# Recognition of the Ribosomal Protein bL25 by a Helical Minibinder

The target is the large ribosomal subunit protein bL25 from Myxococcota; the sequence shown may be one domain of it.

Target sequence: MELSKVSATARATKGKGPARRLRASGQIPAVTYGKGRAARSLAVSPEQVADVLQSERGVNSVIELEVDGKEKLNVLIGEYQYHPVTRRLLHADFIEVDLNDPVEVKVPLELTGKAQGVVMGGKLQQVFLEVPVRCVPTKIPTKILHDVTELQIEQQVSAADLKLPEGVEILLPPKKTLATIATDRRAKSAEDEGAEDEKKKK

Starting binder, 78 residues: GEEEIDEALEDFEVLYQRYLEYQDELGPPEFDEEAGRRIARRLFRRLGIEVTEEEFERFMRRARRVMRRLFEEWLEDD

In silico complex, binder last:
């Protein structure tokens, strides 16, 4: 198993001045914390973290965090923010994990195929773009695929309908609606229209 | 338990200080108790510490003092 790697330096000083100096040197503040270990302030390369965030698994990547060139931790990214204007990464939190213990994460849900209900004038409404699951960190899937080709108007995809990889448990009630084909307001409008605006689809 | 909750205050201080550090890039921070409550909820969830609402509110009374101290130090820092 090859893990993403991020290098970190432990920080002794914190606050406005030290944080601004850290950013001027090209690093960003970070924190690591987890069960049985006190939170620690770190400095990390925003480029290394951004590379992980842009990778296939994104925030669900298991990271080998190397602190001060000596200590290695297995972590997941917990919280992060990009600046809304400059798009620079402002911070990252790392949550220490045990590779043998299940964690709760959100995994992207990708609906595939063109639903028959959409062909017939309905609108696909995906209620959950990500689904919460429990699994060990090394078994977190990149995404969950579900084919909606046979989905008809006013039918829905529920949590029970998903086919999950071995070792992955969905944390939603079985009847929870994940996606549906909306019908009555928009199907009637589409059937009668000649001149109205249409937003499409899909 | 209560021992885990008491120990979480030190973790909260580290996380709140980090919050102020990154919030500075988005504009002058203002005292925001809701941000502190979100940080505390996430901390307990990530650490696997179950808390009752009474325990959480008791923790937040202590955390609020930490937040005020850190915010005042932030205002005075050059």
């Amino acid at each position: 198993m090859e893990l993403s790697k991020v290098s970190a330096t432990a920080r002794a000083t914190k606050g406005k001045g030290p944080a601004r100096r850290l950013r001027a040197s090209g690093q960003i503040p970070a924190v690591t914390y987890g069960k049985g270990r006190a939170a620690r302030s770190l400095a990390v390369s925003p480029e290394q973290v951004a590379d992980v965030l842009q990778s296939e698994r994104g925030v669900n990547s298991v990271i080998e965090l190397e602190v001060d060139g000596k200590e290695k931790l297995n972590v997941l990214i917990g919280e992060y923010q990009y600046h809304p204007v400059t798009r620079r990464l402002l911070h990252a939190d790392f949550i220490e994990v045990d590779l043998n213990d299940p964690v709760e994460v959100k995994v992207p849900l990708e609906l595939t195929g063109k639903a028959q209900g959409v062909v017939m004038g309905g609108k696909l409404q995906q209620v959950f773009l990500e689904v919460p699951v429990r699994c060990v960190p090394t078994k977190i899937p990149t995404k969950i695929l579900h084919d909606v080709t046979e989905l008809q108007i006013e039918q829905q995809v529920s949590a029970a309908d998903l086919k999950l990889p071995e070792g992955v448990e969905i944390l939603l009630p079985p009847k929870k609606t994940l996606a549906t084909i909306a019908t009555d307001r928009r199907a009637k409008s589409a059937e009668d229209e000649g001149a109205e605006d249409e937003k499409k689809k899909k | 338990g209560e021992e885990e909750i008491d120990e979480a205050l030190e973790d909260f201080e580290v996380l709140y200080q980090r919050y102020l550090e990154y919030q500075d890039e988005l504009g002058p921070p203002e005292f925001d108790e809701e941000a502190g409550r979100r940080i505390a909820r996430r901390l307990f969830r990530r650490l696997g510490i179950e808390v009752t609402e009474e325990e959480f509110e008791r923790f937040m009374r202590r955390a609020r003092r930490v937040m005020r101290r850190l915010f005042e130090e932030w205002l005075e820092d050059d």

All structures and all changes in binding described here were computed, and none was confirmed by measurement.

## 1. Glu21 and Glu25

The starting binder served as the first working design. The first step put glutamine in place of Glu21 and aspartate in place of Glu25, both on helix 1. Glu21 had formed a salt bridge with the target's Arg11, and its side chain had bonded to the backbone of Gly15. Glu25 had paired with the target's Arg23 and rested against Leu90, while its backbone bonded to His83.

Modeling suggested that, upon this double replacement, the binder lost much of its affinity for the target, so the working design was unchanged. Gln21 kept only a hydrogen bond to Arg11 and a contact with Ala19. Asp25 still paired with Arg23 but lost the bond to His83. Neutral glutamine cannot form a salt bridge, which may explain part of the loss.

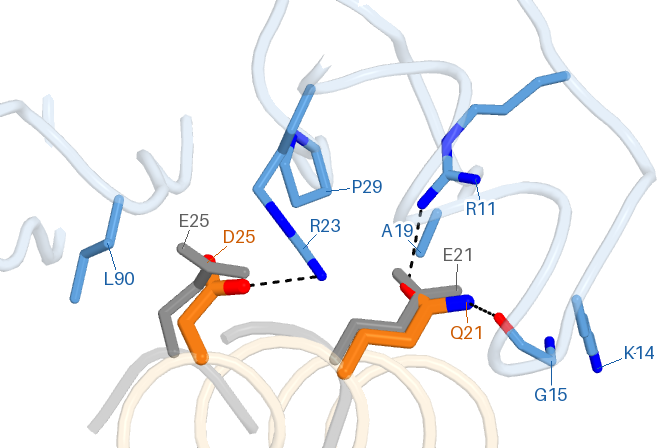
Glutamine in place of Glu21 and aspartate in place of Glu25 (old side chains gray, new ones orange), near the target's Arg11, Arg23 and Leu90 (blue). Each close-up shows one of several predicted models, with close polar atoms joined by dashes; the description keeps to bonds found in a majority of the models.

## 2. Leu15 and Arg42

Next came phenylalanine in place of Leu15 and glutamate in place of Arg42. On helix 1, Leu15 had sat against the target's Val31 and Tyr33. On helix 2, Arg42 had formed a salt bridge with the target's Glu79.

The variant was predicted to bind the target far less tightly than the working design, which stood. Phe15 still touched Val31 and Tyr33, but Glu42 made no steady contact, and the binder's Leu43 and Leu47 lost theirs. A likely contributor is charge: glutamate at position 42 would be repelled by Glu79.

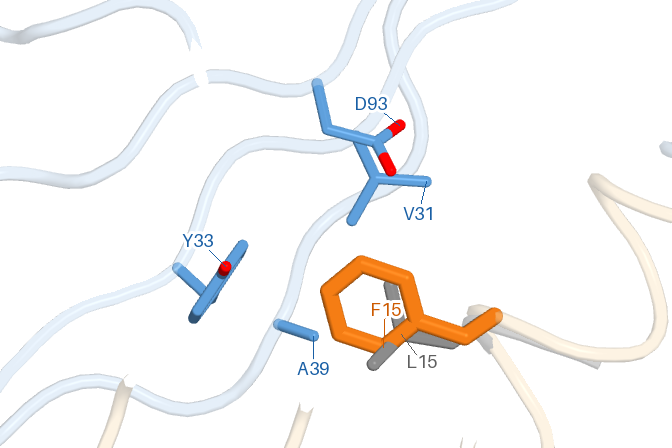
Phenylalanine in place of Leu15, near the target's Val31, Tyr33 and Ala39.

## 3. Glu25 and Trp74

This step placed methionine in place of Glu25 and glutamine in place of Trp74. Glu25 had its salt bridge with the target's Arg23 and its backbone bond to His83. Trp74, on helix 3, had lain against the target's Gly15 and Lys16, with a backbone hydrogen bond to Lys16.

Together the replacements probably impair binding severely, according to the prediction, and neither was kept. Met25 still touched Arg23 and Leu90, but without a salt bridge or the bond to His83. Gln74 had no steady contact at all. Methionine has no charge to offer Arg23, and glutamine lacks tryptophan's broad aromatic surface; the two effects cannot be separated here.

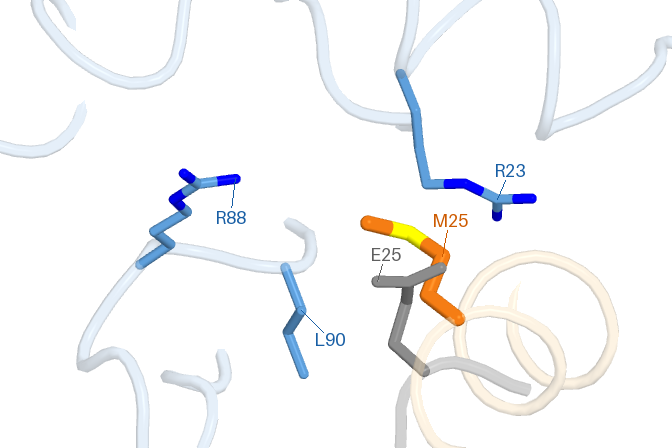
Methionine in place of Glu25, near the target's Arg23, Arg88 and Leu90.

## 4. Arg46 and Asp77

Asparagine was then tried in place of Arg46, and serine in place of Asp77. Arg46, on helix 2, had leaned on the target's Tyr33 and Ile95. Asp77, in the loop after helix 3, had held the target's Lys16 through its side chain and its backbone.

The predicted consequence was strengthened binding, and both replacements entered the working design. Asn46 kept its contacts with Tyr33 and Ile95 and added a hydrogen bond to Tyr33. Ser77 kept only the side-chain bond to the backbone of Lys16. The new polar bond to Tyr33 may account for the gain, though the pair was not tested apart.

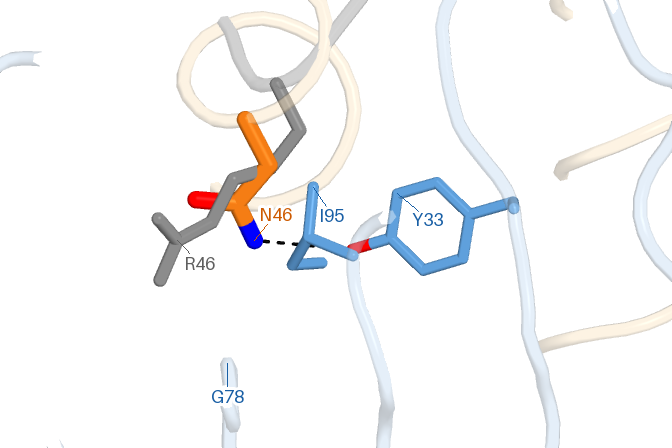
Asparagine in place of Arg46, near the target's Tyr33, Gly78 and Ile95.

## 5. Glu4 and Val14

Alanine in place of Glu4 was combined with leucine in place of Val14, both on helix 1. Glu4 had made no steady contact with the target. Val14 had rested on the target's Ala39.

Binding of the target after this step was predicted to deteriorate, and the working design stayed as it was. Leu14 reached further than valine, touching Arg40 and Ser41 as well as Ala39, while the binder's Tyr22 lost a hydrogen bond to Gln81. The contacts do not explain the result; the larger side chain may simply fit less well.

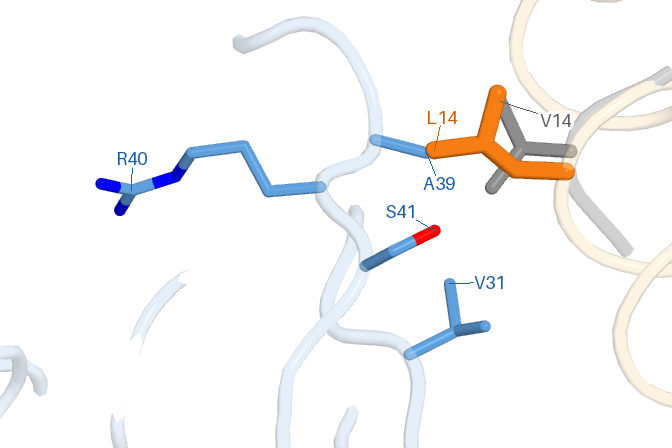
Leucine in place of Val14, near the target's Val31, Ala39, Arg40 and Ser41.

## 6. Leu15 and Gln17

Here alanine took the place of Leu15, and asparagine that of Gln17. Leu15 had covered the target's Val31 and Tyr33, and Gln17, also on helix 1, had touched Lys14.

Modeling suggested that the binder lost a large part of its affinity for the target, and the step was not carried forward. Asn17 still touched Lys14, whereas Ala15 touched nothing steadily. Alanine is probably too small to cover the nonpolar surface that leucine had filled.

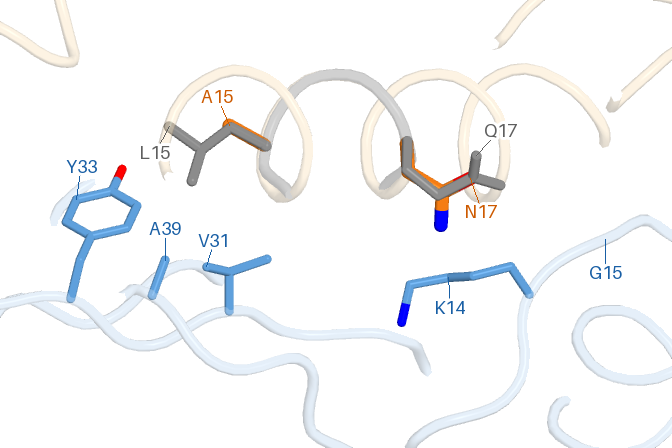
Alanine in place of Leu15 and asparagine in place of Gln17, near the target's Lys14, Val31 and Tyr33.

## 7. Val14 and Arg61

Leucine in place of Val14 returned, now with alanine in place of Arg61. Val14 had its contact with the target's Ala39; Arg61, on helix 3, had none with the target.

This variant was predicted to bind less tightly than the working design, which was retained. Leu14 again added contacts with Arg40 and Ser41, and Tyr22 again lost its bond to Gln81. Because leucine at position 14 had now come with two different partners, each at a position without target contact, it is the likelier cause, perhaps through its size.

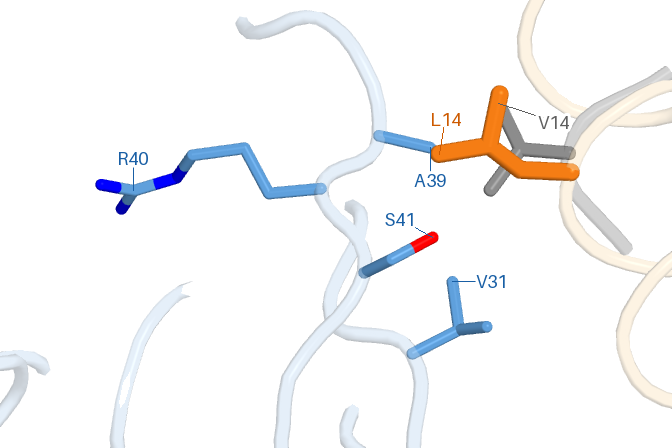
Leucine in place of Val14, near the target's Ala39, Arg40 and Ser41.

## 8. Glu2 and Ile39

Glutamine in place of Glu2, near the start of helix 1, was paired with methionine in place of Ile39 on helix 2. Neither original residue had touched the target.

The replacements probably make little difference to binding, the prediction indicated, and the working design was not altered. Neither new side chain reached the target, although Tyr22 lost its bond to Gln81. The positions' distance from the interface is the simplest explanation.

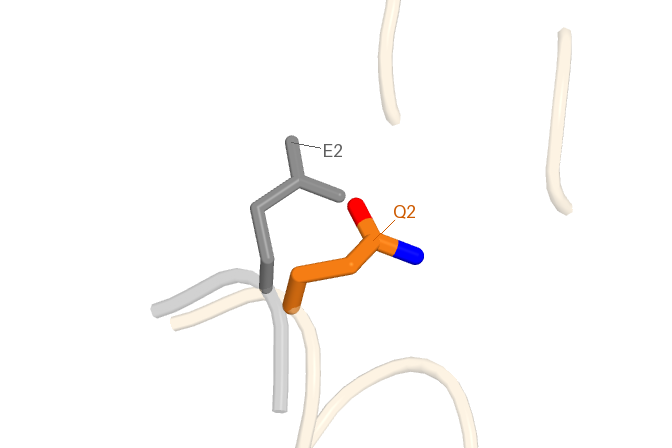
Glutamine in place of Glu2, with no target residue close enough to be drawn.

## 9. Arg18 and Leu26

Tyrosine was placed at two positions on helix 1, in place of Arg18 and in place of Leu26. Arg18 had formed a salt bridge with the target's Asp93 and a hydrogen bond to His91, with contacts on Pro29 and Val31. Leu26 had nestled among His83, Pro84 and Leu90.

The predicted consequence was severely weakened binding, so both were set aside. Tyr18 bonded to both His91 and Asp93. Tyr26 gained a bond to Gln81 but lost His83, and neighboring Tyr22 lost its contacts with Gln81 and Leu90. The bulkier ring at position 26 may have disturbed that neighbor.

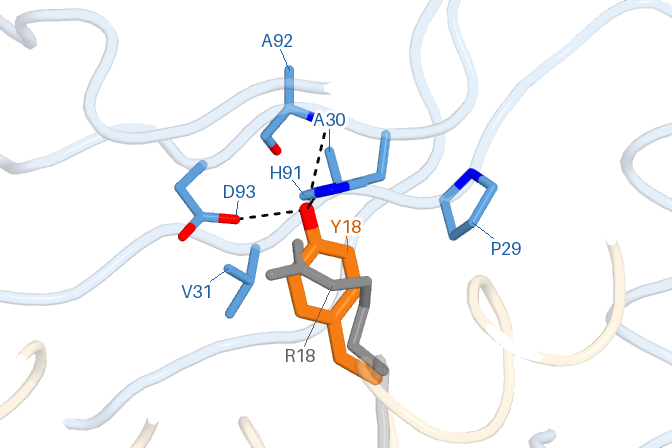
Tyrosine in place of Arg18, near the target's Val31, His91 and Asp93.

## 10. Arg18 and Ser77

This step reversed the charge at position 18, with glutamate in place of Arg18, and restored the starting residue at position 77, with aspartate in place of Ser77. Arg18 had its bonds to the target's His91 and Asp93; Ser77 had its bond to the backbone of Lys16.

Binding was predicted to remain comparable, and the working design kept Arg18 and Ser77. Glu18 formed a salt bridge with Arg11 and hydrogen bonds to Ser41 and His91. Asp77 recovered its fuller set of contacts with Lys16. The new partner for the negative charge probably offset the lost pairing with Asp93.

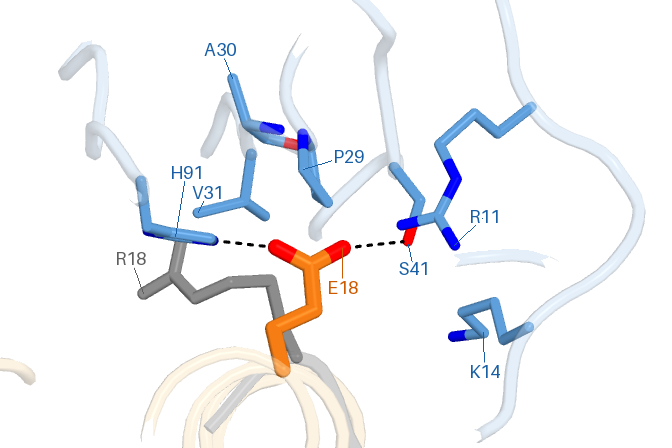
Glutamate in place of Arg18, near the target's Arg11, Ser41 and His91.

## 11. Glu21 and Glu25

Both acids were replaced again, with leucine in place of Glu21 and lysine in place of Glu25. Glu21 had paired with the target's Arg11 and touched Ala19. Glu25 had paired with Arg23.

Modeling suggested that the binder lost affinity for the target by a wide margin, and the acids remained. Leu21 only grazed its surroundings, and Lys25 sat close to Arg23. Repulsion between those like charges is a probable contributor, alongside the loss of both salt bridges.

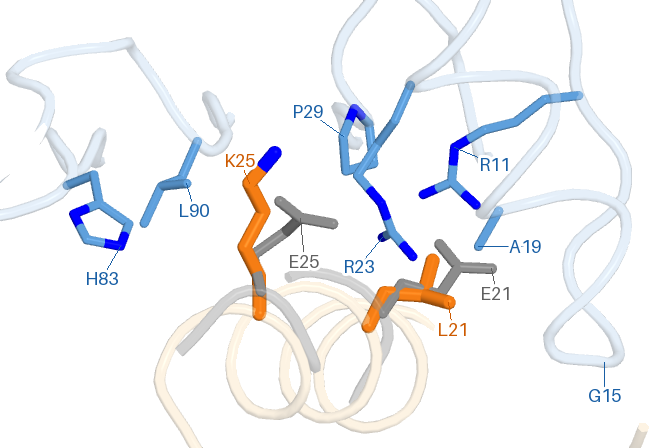
Leucine in place of Glu21 and lysine in place of Glu25, near the target's Arg11, Ala19, Arg23 and Leu90.

## 12. Leu15 and Leu26

Two leucines of helix 1 gave way to aromatic residues: tyrosine in place of Leu15 and phenylalanine in place of Leu26. Leu15 had covered the target's Val31 and Tyr33; Leu26 had touched His83, Pro84 and Leu90.

The variant was predicted to bind far less tightly than the working design, which kept both leucines. Tyr15 retained its contacts and added Ala39, and Phe26 retained all of its own. Elsewhere, Tyr22 lost Gln81 and Leu43 lost Tyr33. The larger rings may have fitted poorly, at a cost to these neighbors.

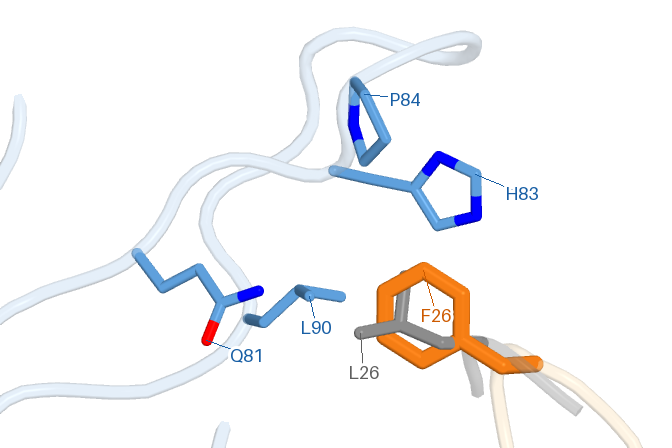
Phenylalanine in place of Leu26, near the target's Gln81, His83, Pro84 and Leu90.

## 13. Asp24 and Phe71

Glutamate was tried in place of Asp24 on helix 1, and leucine in place of Phe71 on helix 3. Asp24 had formed a salt bridge with the target's Arg20. Phe71 had made no steady contact with the target.

The two replacements probably improve binding, by the same kind of prediction, and both joined the working design. Glu24 lay against Lys16 instead of pairing with Arg20. The longer acid still sat in positively charged surroundings, but the contacts alone do not explain the gain, and Leu71 may have shared in it.

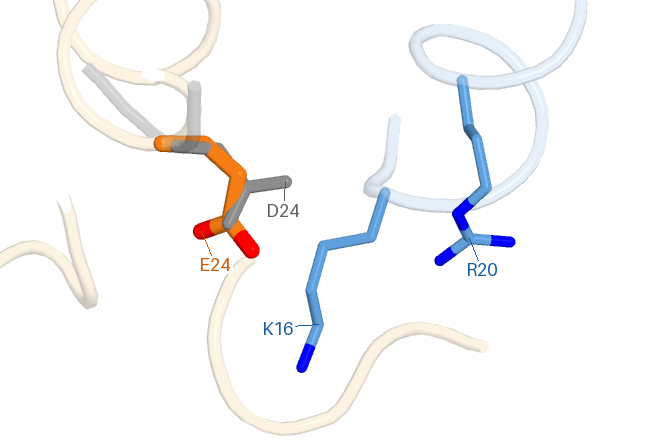
Glutamate in place of Asp24, near the target's Lys16 and Arg20.

## 14. Glu7 and Glu30

Glutamine in place of Glu7, on helix 1, accompanied arginine in place of Glu30, in the loop that follows. Neither glutamate had touched the target.

The predicted consequence was essentially preserved binding, and the working design was left alone. Gln7 made only marginal contact with the target's Ala38, and Arg30 made none. Both positions probably lie too far out to matter much.

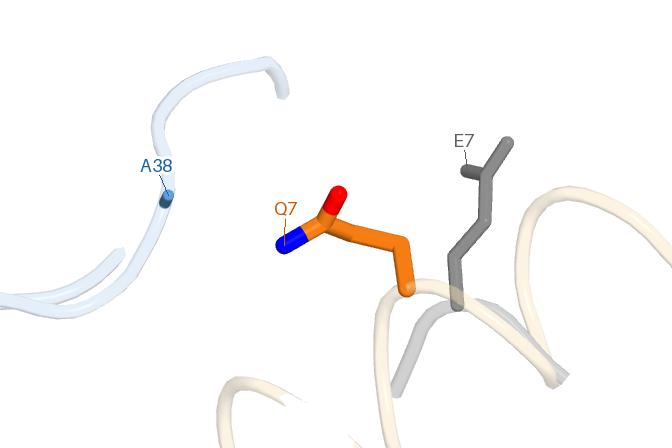
Glutamine in place of Glu7, near the target's Ala38.

## 15. Asn46 and Leu47

On helix 2, lysine was put in place of Asn46 and glutamate in place of Leu47. Asn46 had bonded to the target's Tyr33 and touched Ile95, and Leu47 had also rested on Tyr33.

Binding after this step was predicted to deteriorate, and neither replacement was kept. Lys46 still touched Tyr33 and Ile95 but without the hydrogen bond to Tyr33. Glu47 bonded to the backbone of Gly34 and Gly36 and left Tyr33. Weaker engagement of that tyrosine is a plausible reason.

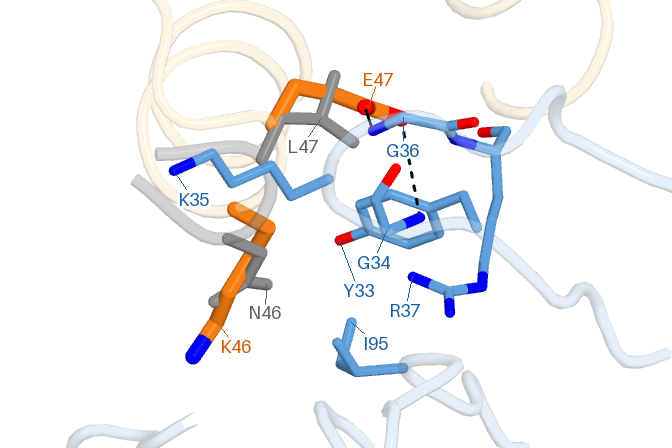
Lysine in place of Asn46 and glutamate in place of Leu47, near the target's Tyr33, Gly34, Lys35 and Ile95.

## 16. Glu21 and Asn46

Aspartate in place of Glu21 was joined by phenylalanine in place of Asn46. Glu21 had its salt bridge with the target's Arg11 and a backbone bond to Arg23; Asn46 had its bond to Tyr33.

Modeling suggested that the binder lost affinity heavily, and the working design held. Asp21 preserved both the salt bridge and the backbone bond. Phe46 touched Tyr33, Gly78 and Ile95 but could not replace the side-chain hydrogen bond, which may be part of the cause.

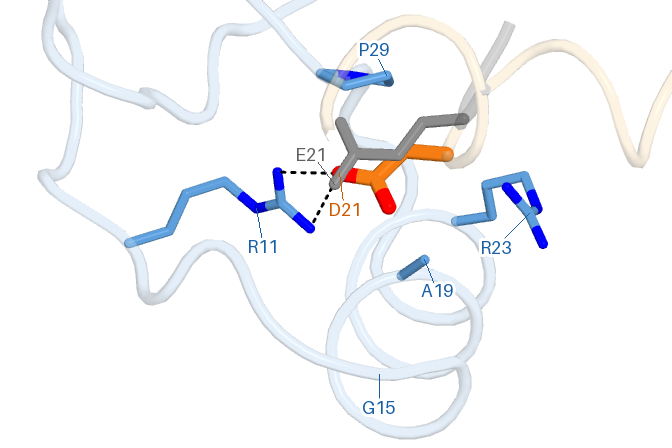
Aspartate in place of Glu21, near the target's Arg11, Ala19, Arg23 and Pro29.

## 17. Val14 and Asn46

Glutamate took the place of Val14, and histidine that of Asn46. Val14 had by now come to touch the target's Val31, Ala39 and Arg40; Asn46 still bonded to Tyr33.

The variant was predicted to bind far less tightly than the working design, and it was not adopted. His46 reproduced the contacts of Asn46. Glu14 paired with Lys14 and bonded to Ser41 but gave up Val31 and Arg40. A charged side chain probably suits the nonpolar part of this site poorly.

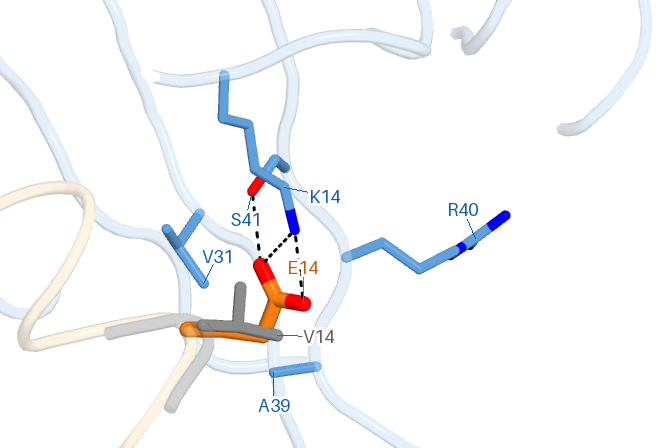
Glutamate in place of Val14, near the target's Lys14, Val31, Ala39 and Ser41.

## 18. Glu21 and Tyr22

Tryptophan was placed in place of Glu21, and threonine in place of Tyr22. Glu21 had paired with the target's Arg11, and Tyr22 had touched Gln81, Leu90 and His91.

The pair probably makes little difference to binding, the prediction held, and neither was carried forward. Trp21 spread over a wide patch that included Arg11, Pro18, Ala19 and Pro29, while Thr22 kept Leu90 and His91. The broad aromatic surface may have compensated for the missing salt bridge.

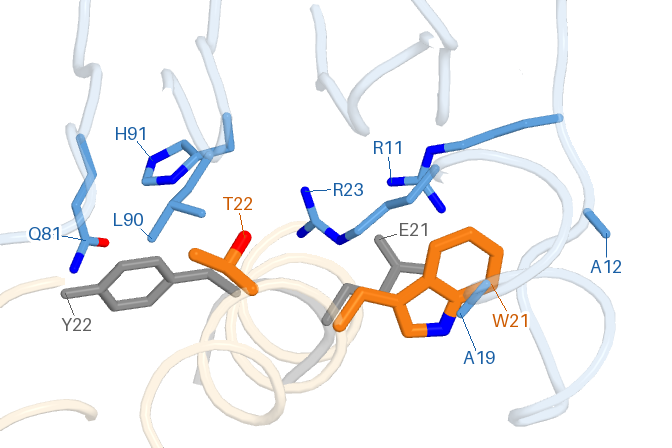
Tryptophan in place of Glu21 and threonine in place of Tyr22, near the target's Arg11, Ala19, Leu90 and His91.

## The final design

The best design overall was the working design reached at step 13, with Glu24, Asn46, Leu71 and Ser77. It was predicted to bind far better than the starting binder.

Final binder: GEEEIDEALEDFEVLYQRYLEYQEELGPPEFDEEAGRRIARRLFRNLGIEVTEEEFERFMRRARRVMRRLLEEWLESD

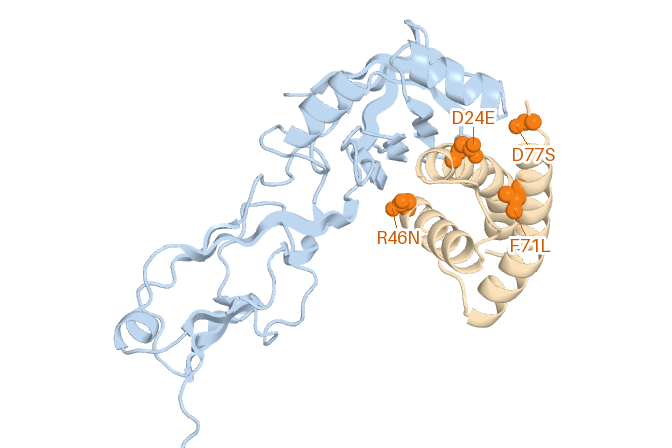
The whole final complex, with the target pale blue, the binder pale orange, and the side chains that differ from the start shown as orange spheres.

## What this target wants from a binder

The predictions favor a first helix that joins nonpolar and acidic side chains. Position 15 needs leucine against the target's Val31 and Tyr33: alanine, phenylalanine and tyrosine all accompanied large losses. Position 26 also favors leucine, beside His83 and Pro84, over larger aromatic rings. At position 14, compact valine was preferred to leucine and to charged glutamate.

Position 25 calls for glutamate, facing Arg23; aspartate, methionine and lysine all came with large losses, though always beside a second replacement. Glutamate also serves position 21, near Arg11, but tryptophan was tolerated there when threonine stood at position 22. Position 18 accepted either arginine or glutamate, each with its own charged partner.

On helix 2, asparagine at position 46 is favored for its bond to Tyr33, and leucine at position 47 for its contact with the same residue. Arginine at position 42 suits Glu79. On helix 3, Trp74 appears valuable beside Gly15 and Lys16. The evidence for these last three positions rests on single paired steps, and the benefits of Glu24 and Ser77 were likewise never isolated.

What to avoid follows from the same chemistry: positive charge facing Arg23, negative charge facing Glu79, and side chains too small or too bulky where leucine already fits. More contacts did not guarantee stronger predicted binding, and positions away from the interface offered little.